# Designing a minibinder for a Pseudorhodoferax DUF3892 domain-containing protein

Target sequence: MAEYRVTALRYVNQELIAVLMGQAAGSGGDWTQEPQEARVPEVVARIEAGDTVRALLRDGSQVDVGPALKVVTDEQGHKTLALDNAPSDCLELSDLERF

Starting binder: GLKRLRVNAFLTVRFEGEPEPRRFVQRFDFTDYPPPSVAAFPRSPAFPRTERAARIGAELYADFHGLTVREVTVRLEARPQ

Folding the sequences together gives this model.
Amino acid sequence: MAEYRVTALRYVNQELIAVLMGQAAGSGGDWTQEPQEARVPEVVARIEAGDTVRALLRDGSQVDVGPALKVVTDEQGHKTLALDNAPSDCLELSDLERF
Amino acid sequence: GLKRLRVNAFLTVRFEGEPEPRRFVQRFDFTDYPPPSVAAFPRSPAFPRTERAARIGAELYADFHGLTVREVTVRLEARPQ
Repeated sequence: MAEYRVTALRYVNQELIAVLMGQAAGSGGDWTQEPQEARVPEVVARIEAGDTVRALLRDGSQVDVGPALKVVTDEQGHKTLALDNAPSDCLELSDLERF
Repeated sequence: GLKRLRVNAFLTVRFEGEPEPRRFVQRFDFTDYPPPSVAAFPRSPAFPRTERAARIGAELYADFHGLTVREVTVRLEARPQ
């Protein structure tokens, strides 16, 4: 089981197309694989294979590991991504940094 | 987080087999220290880099939807964050 972290998102209009995703080296900020562009189907495949993908949240100079991503189905039946967090957290995947 | 410059990319994309172009919007957040100002952005290295990123976004969208890009026109608009 591997852990990945997403640092930024690419939307075209309202559709998530790609992310910047790196492989975490542990609980710290180190990478065994530096963030690189990954298309949404690749991220879906890693989650469905049992890997963990988390958002990385940036607040000034502070970087925190955020909630996990989960696979959801859009209105057209296509698999996409959302944050696996409580609605009261008031954080949506679309709120993250865009690249 | 702190975002010092936001750039919107407005794209007009013509796809093979479609009579009318489609319009898209992409957003880019610049958190580099220090980011260019709004006034400096058009002459900065960030301008051509952002234009290239927007064109890549159009190609990724096209691949995802099984479309073929014939032409892309990009307009960038920078705003303070």

Every structure here is predicted, and every statement about binding is inferred from those models rather than measured.

## The binder's second strand and second helix

What happens with R27->Q and D29->Y, both on the binder's second strand? The modelled interaction gets much weaker. R27 originally rests against the target's like-charged R98, while D29 hydrogen-bonds to that residue's backbone. The variant has no reliable pose, so any relief of charge repulsion is apparently outweighed.

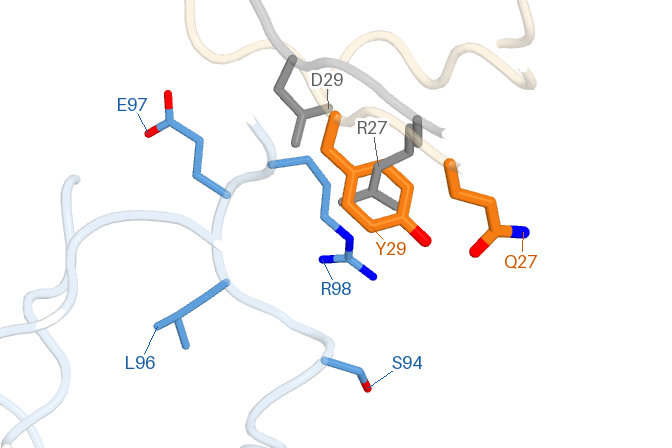
R27->Q and D29->Y near target E97 and R98, with old side chains gray, new ones orange and target residues blue. The close-ups each come from a single predicted structure, whose polar contacts are dashed; only those that persist from model to model count as bonds in the text.

How does the second helix take G57->K and Y61->L? Predicted binding drops sharply, and the binder cannot be placed with confidence. G57 lies just within reach of target R10 and V12, and Y61 leans on V12. Lysine may crowd that space, or the aromatic ring may be missed.

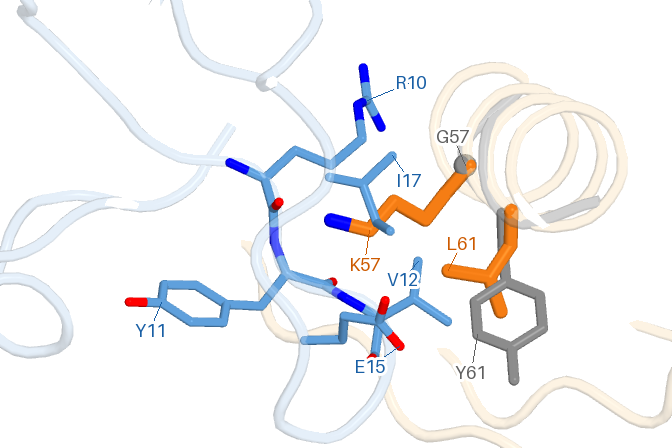
G57->K and Y61->L overlaid on the earlier pose, near target R10 and V12.

What about D29->E on the strand with A53->S on the helix? The modelled interaction is again far weaker, with no dependable pose. Both original residues make hydrogen bonds through their backbones, D29 to target R98 and A53 to target R10. The new residues could in principle do likewise, so the contacts leave this loss unexplained.

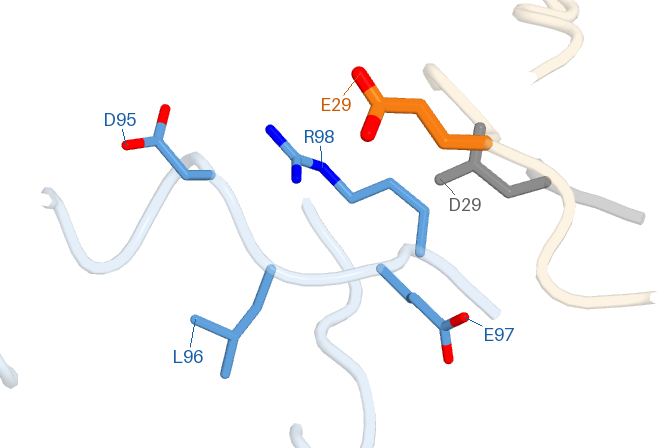
D29->E beside target E97 and R98.

Does the strand suit R27->L and D29->W? No, this trial greatly weakens predicted binding and leaves the pose uncertain. Two hydrophobic side chains replace charged ones beside target R98, plausibly a poor match for such a polar patch.

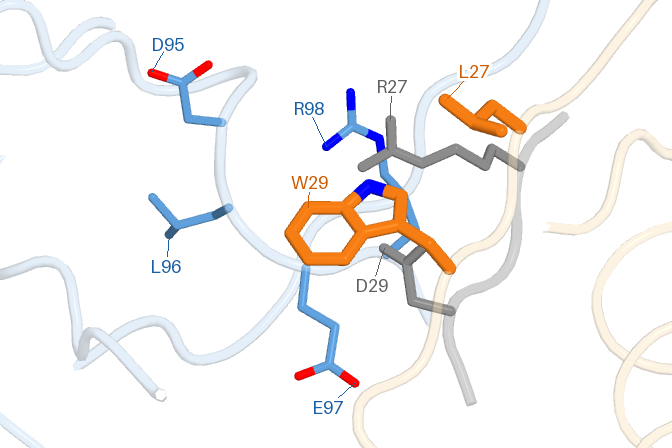
R27->L and D29->W near target L96, E97 and R98.

What comes of pairing K3->M with A53->V? A much weaker modelled interaction results, without a settled pose. The binder's K3 sits in a loop with no consistent target contact. Suspicion therefore falls on valine, whose branching could disturb the helix where it bonds to target R10, though neither swap is tested alone.

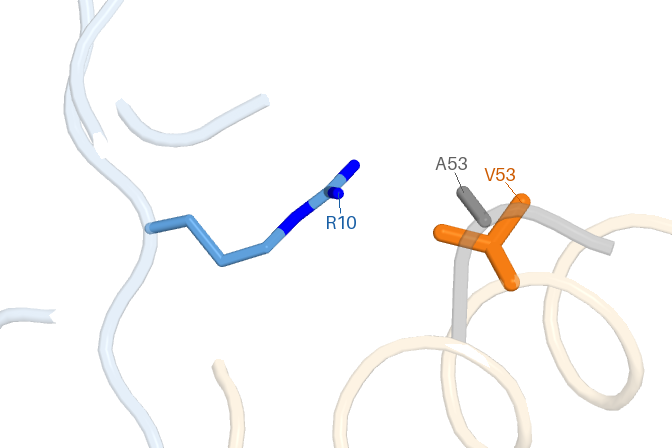
A53->V beside target R10.

How do R27->D and L60->I fare? The modelled interaction gets much stronger, and this variant becomes the current lead. D27 forms a salt bridge with target R98, turning repulsion into attraction, while I60 keeps leucine's contacts with target I17 and R39. Binder F28 also gains contact with target R10, although binder R6 now lies near the like-charged R98. Charge reversal is the likeliest explanation, but the trial does not isolate it.

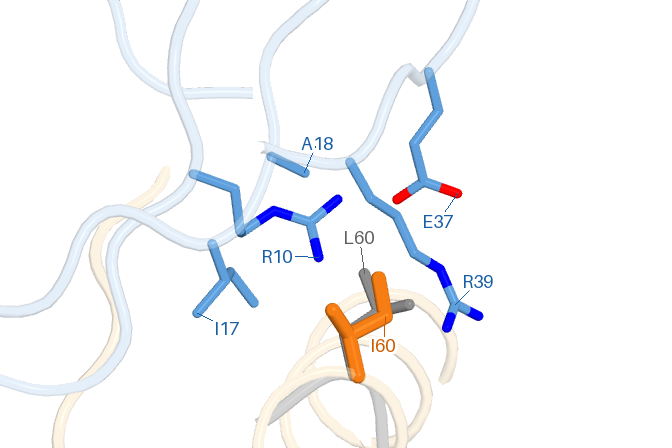
L60->I among target I17, E37 and R39.

What do the strand swaps V25->R and F28->H do? They strengthen predicted binding, and both join the current lead. R25 preserves valine's backbone hydrogen bonds to target N13. F28 touched target R10 and F99, whereas H28 stays against F99 and hydrogen-bonds to its backbone. A ring that can both pack and bond may suit this spot, though R25 could also contribute.

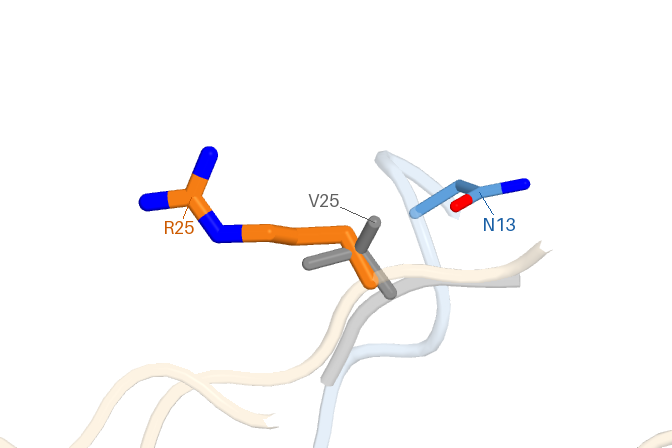
V25->R beside target N13.

## Around the target's V12 and N13

Is there room on the helix for G57->F? Apparently not: the modelled interaction weakens dramatically, and no trustworthy pose emerges. Glycine only grazes target R10, V12 and I17. Together with the earlier lysine trial, this suggests that lacking a side chain lets the helix approach closely.

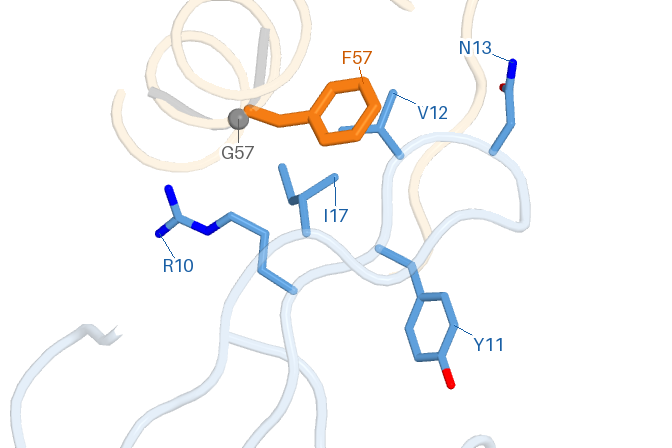
G57->F overlaid on the earlier pose, near target R10, V12 and I17.

Can the strand take a negative charge through Q26->E? Predicted binding becomes much weaker. Glutamate touches target V12 as glutamine did, and binder F64 gains contact with target E15, but binder R25 loses a hydrogen bond to target N13. Since the shape hardly changes, the cost may come from partly burying a charge.

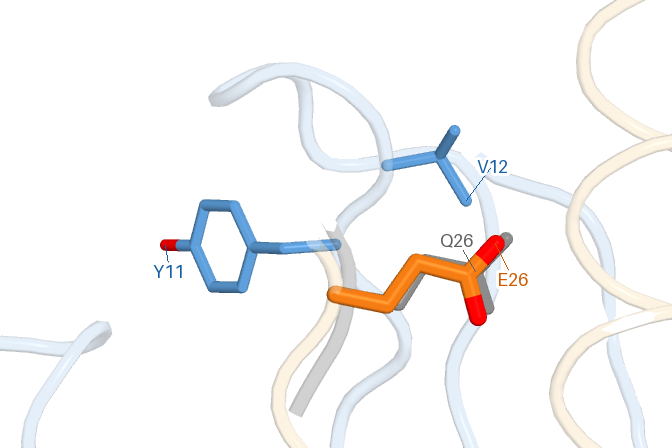
Q26->E beside target Y11 and V12.

What follows from F24->A on the strand and I56->F on the helix? The modelled interaction weakens. Alanine scarcely reaches target V12 and N13, which F24 covered, and position 56 trades target R10 for E37. New contacts from binder Y61 and F64 to target I17 and E15, respectively, seem not to compensate.

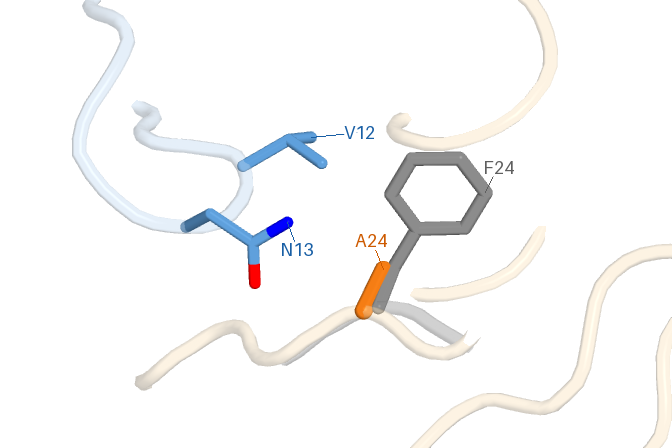
F24->A beside target V12 and N13.

And Q26->K together with Y61->T? Predicted binding falls steeply, leaving no credible pose. Q26 and Y61 meet target V12 from strand and helix, with Y61 also touching target E15. Adding a charge while removing a ring may dismantle that enclosure.

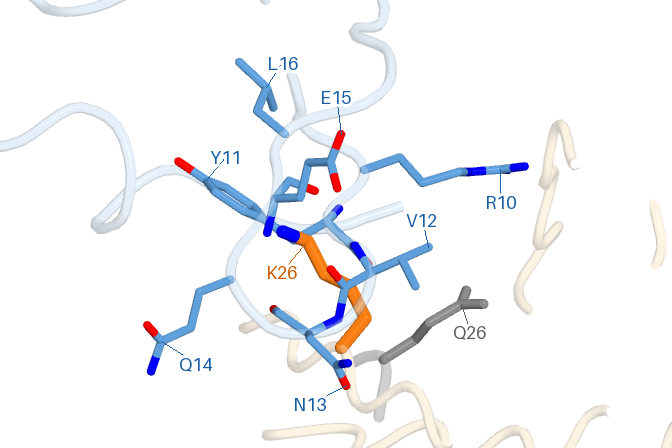
Q26->K overlaid on the earlier pose, near target V12, N13 and E15.

Where do Q26->G and I56->L lead? To a far weaker modelled interaction. G26 gives up target V12 and merely brushes Y11, while L56 loosens the contact with target R10. Binder R25 also loses a hydrogen bond to target N13, perhaps because glycine makes the strand more flexible.

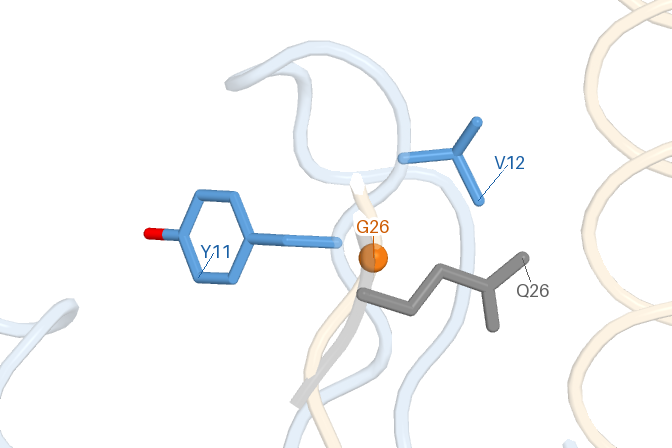
Q26->G beside target Y11 and V12.

## The target's R98 and R10

What is the effect of D27->S with D29->E? The modelled interaction gets much weaker, and the pose becomes unreliable. In the current lead, D27 only skims target R98 and F99, while D29 lies against target E97 and R98 and bonds to the R98 backbone. Both trials containing D29->E lose heavily, hinting that length matters there, but each includes another swap.

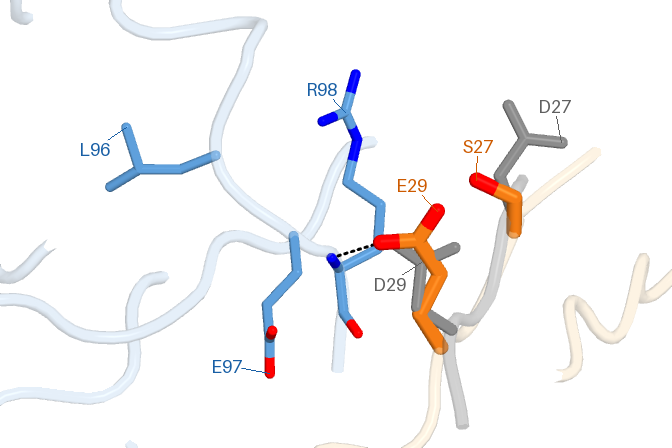
D27->S and D29->E near target E97 and R98.

How does the binder respond to R23->L and A53->H? Its predicted binding is greatly reduced, with no clear placement on the target. Strand residue R23 hardly meets target N13, whereas A53 bonds through its backbone to target R10. Serine, valine and histidine at 53 all accompany large losses, suggesting limited room, though none is tried alone.

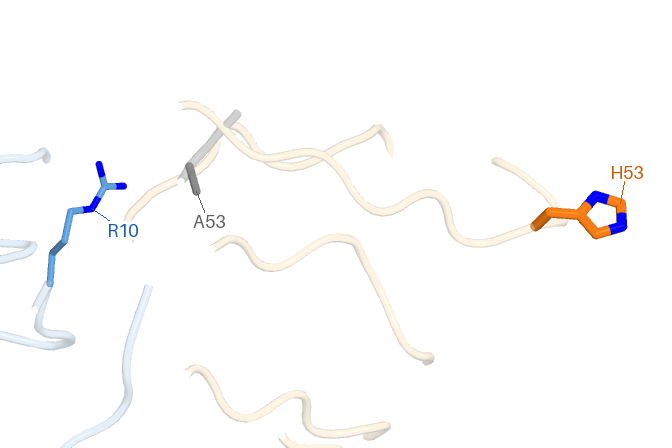
A53->H overlaid on the earlier pose, beside target R10.

## The helix near the target's P41

What does F64->L do on its own? The modelled interaction gets stronger, and the swap enters the current lead. Phenylalanine touched target I17, R39 and P41. Leucine keeps I17 and P41, while binder D63 settles against target R39 and binder I60 reaches target E37. The smaller hydrophobic side chain may let the helix seat more snugly.

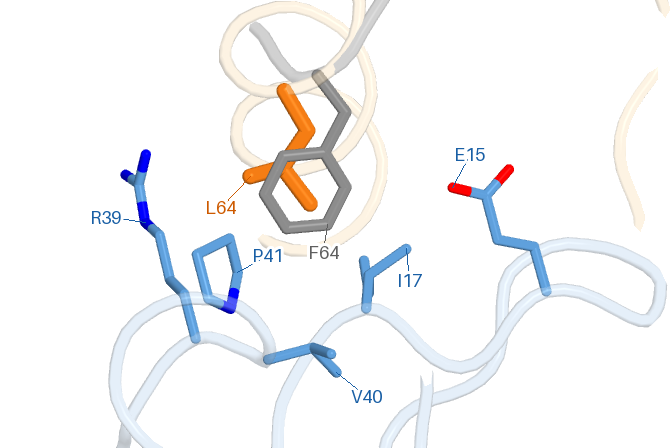
F64->L among target I17, R39 and P41.

## The strand and its neighbours

What if F24->W on the strand accompanies T31->I in the following loop? Predicted binding weakens severely. I31 touches target E97 but loses threonine's hydrogen bond to it. W24 keeps target V12, and both W24 and binder Y61 gain contact with target N13. However, binder R25 loses its backbone bonds to N13 and binder Q26 leaves V12, so the larger ring may be displacing the strand.

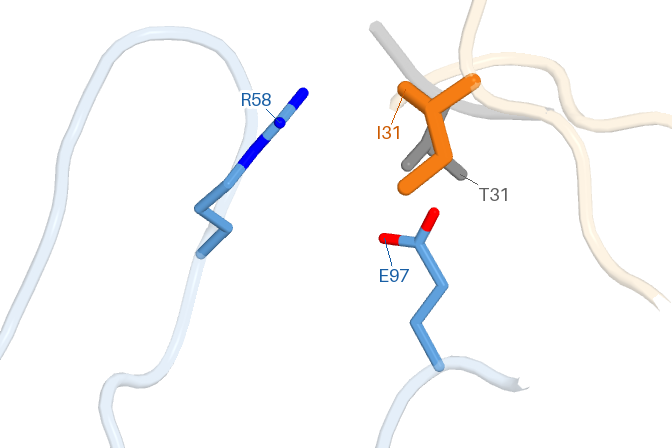
T31->I near target R58 and E97.

How do the strand swaps Q26->N and H28->D compare with the current lead? The modelled interaction is weaker. N26 exchanges contact with target V12 for a hydrogen bond to the target's N13 backbone, and D28 leaves target F99 for R98. Binder R25 loses its backbone pairing with N13, and binder D27 its salt bridge to R98, suggesting a disturbance along the strand.

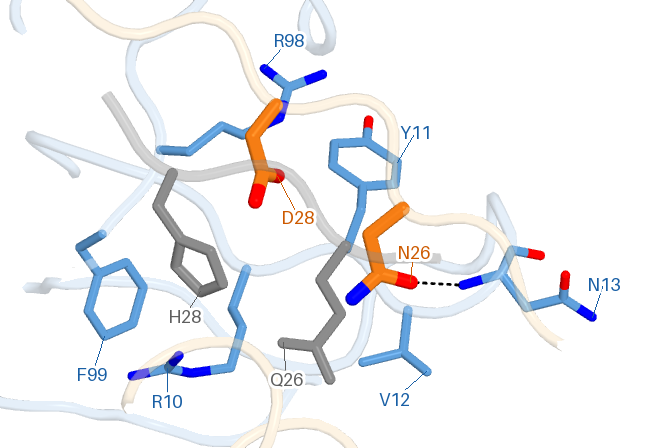
Q26->N and H28->D near target V12, N13, R98 and F99.

Do I56->V and Y61->F on the helix make a difference? Predicted binding stays about level, so neither is kept. V56 still meets target R10, and F61 still meets target V12 and E15, implying that tyrosine's hydroxyl is dispensable. Binder I60 and D63 lose packing against target E37 and R39, respectively, at little apparent cost.

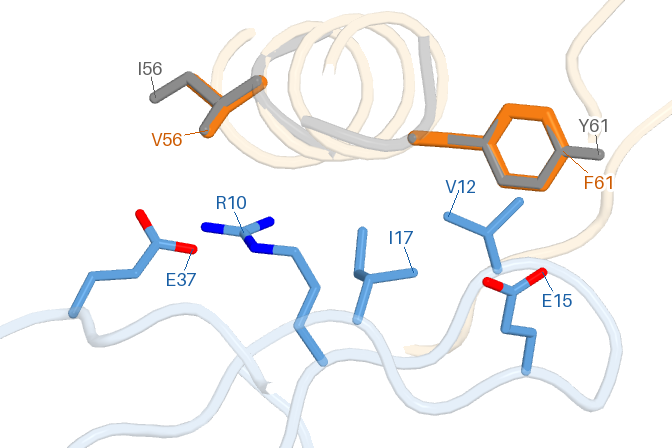
I56->V and Y61->F near target R10, V12 and E15.

What changes with G1->D at the binder's tip and F24->L on the strand? The modelled interaction is essentially unchanged, and the current lead stands. Position 1 makes no lasting target contact either way. Leucine rests on target V12 as phenylalanine did, so an aromatic ring seems optional here.

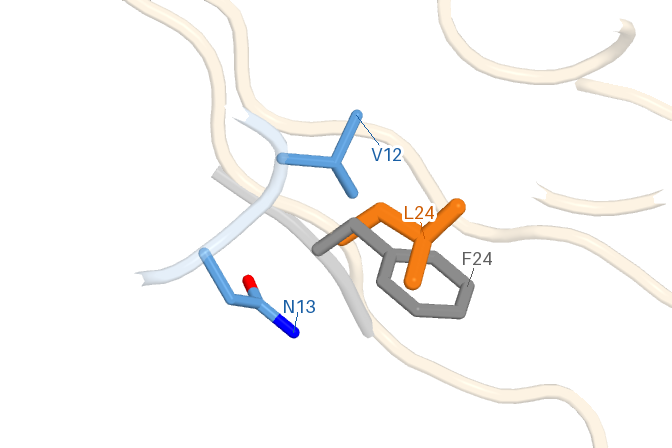
F24->L beside target V12 and N13.

## The whole interface

The best design carries V25->R, R27->D, F28->H, L60->I and F64->L. Its interface is confidently predicted, and its modelled interaction is much stronger than the starting binder's.

Its sequence: GLKRLRVNAFLTVRFEGEPEPRRFRQDHDFTDYPPPSVAAFPRSPAFPRTERAARIGAEIYADLHGLTVREVTVRLEARPQ

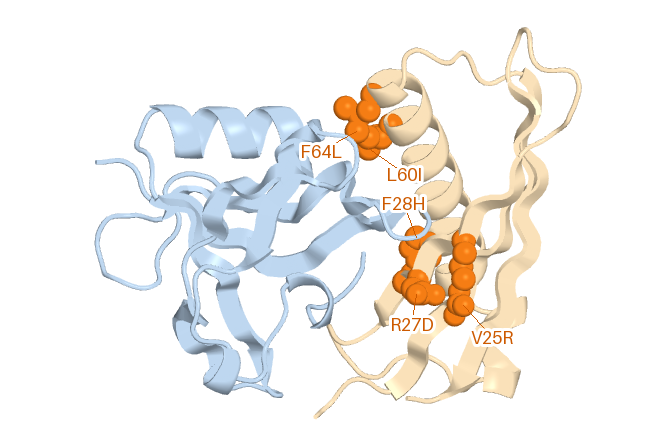
The final complex, with the target pale blue, the binder pale orange and side chains that differ from the start as orange spheres.

The predictions favor a binder strand held by backbone hydrogen bonds, from position 25 to target N13 and from 29 to target R98. The preferred side chains are aspartate at 27 facing R98, aspartate at 29, histidine at 28 against target F99 and threonine at 31 bonding to target E97, although these preferences all come from paired swaps.

Around target V12, the models favor neutral glutamine at binder position 26, phenylalanine or leucine at 24 and an aromatic ring at 61. The helix does best with alanine at 53, glycine at 57, isoleucine or valine at 56 against target R10, and medium aliphatic side chains at 60 and 64 over target I17. Binder D63 and H65, never varied, supply polar partners for target R39 and E15.

The predictions argue against bulk at binder positions 53 or 57, a charge at 26, a positive residue at 27, and swaps that pull the strand's backbone away from target N13.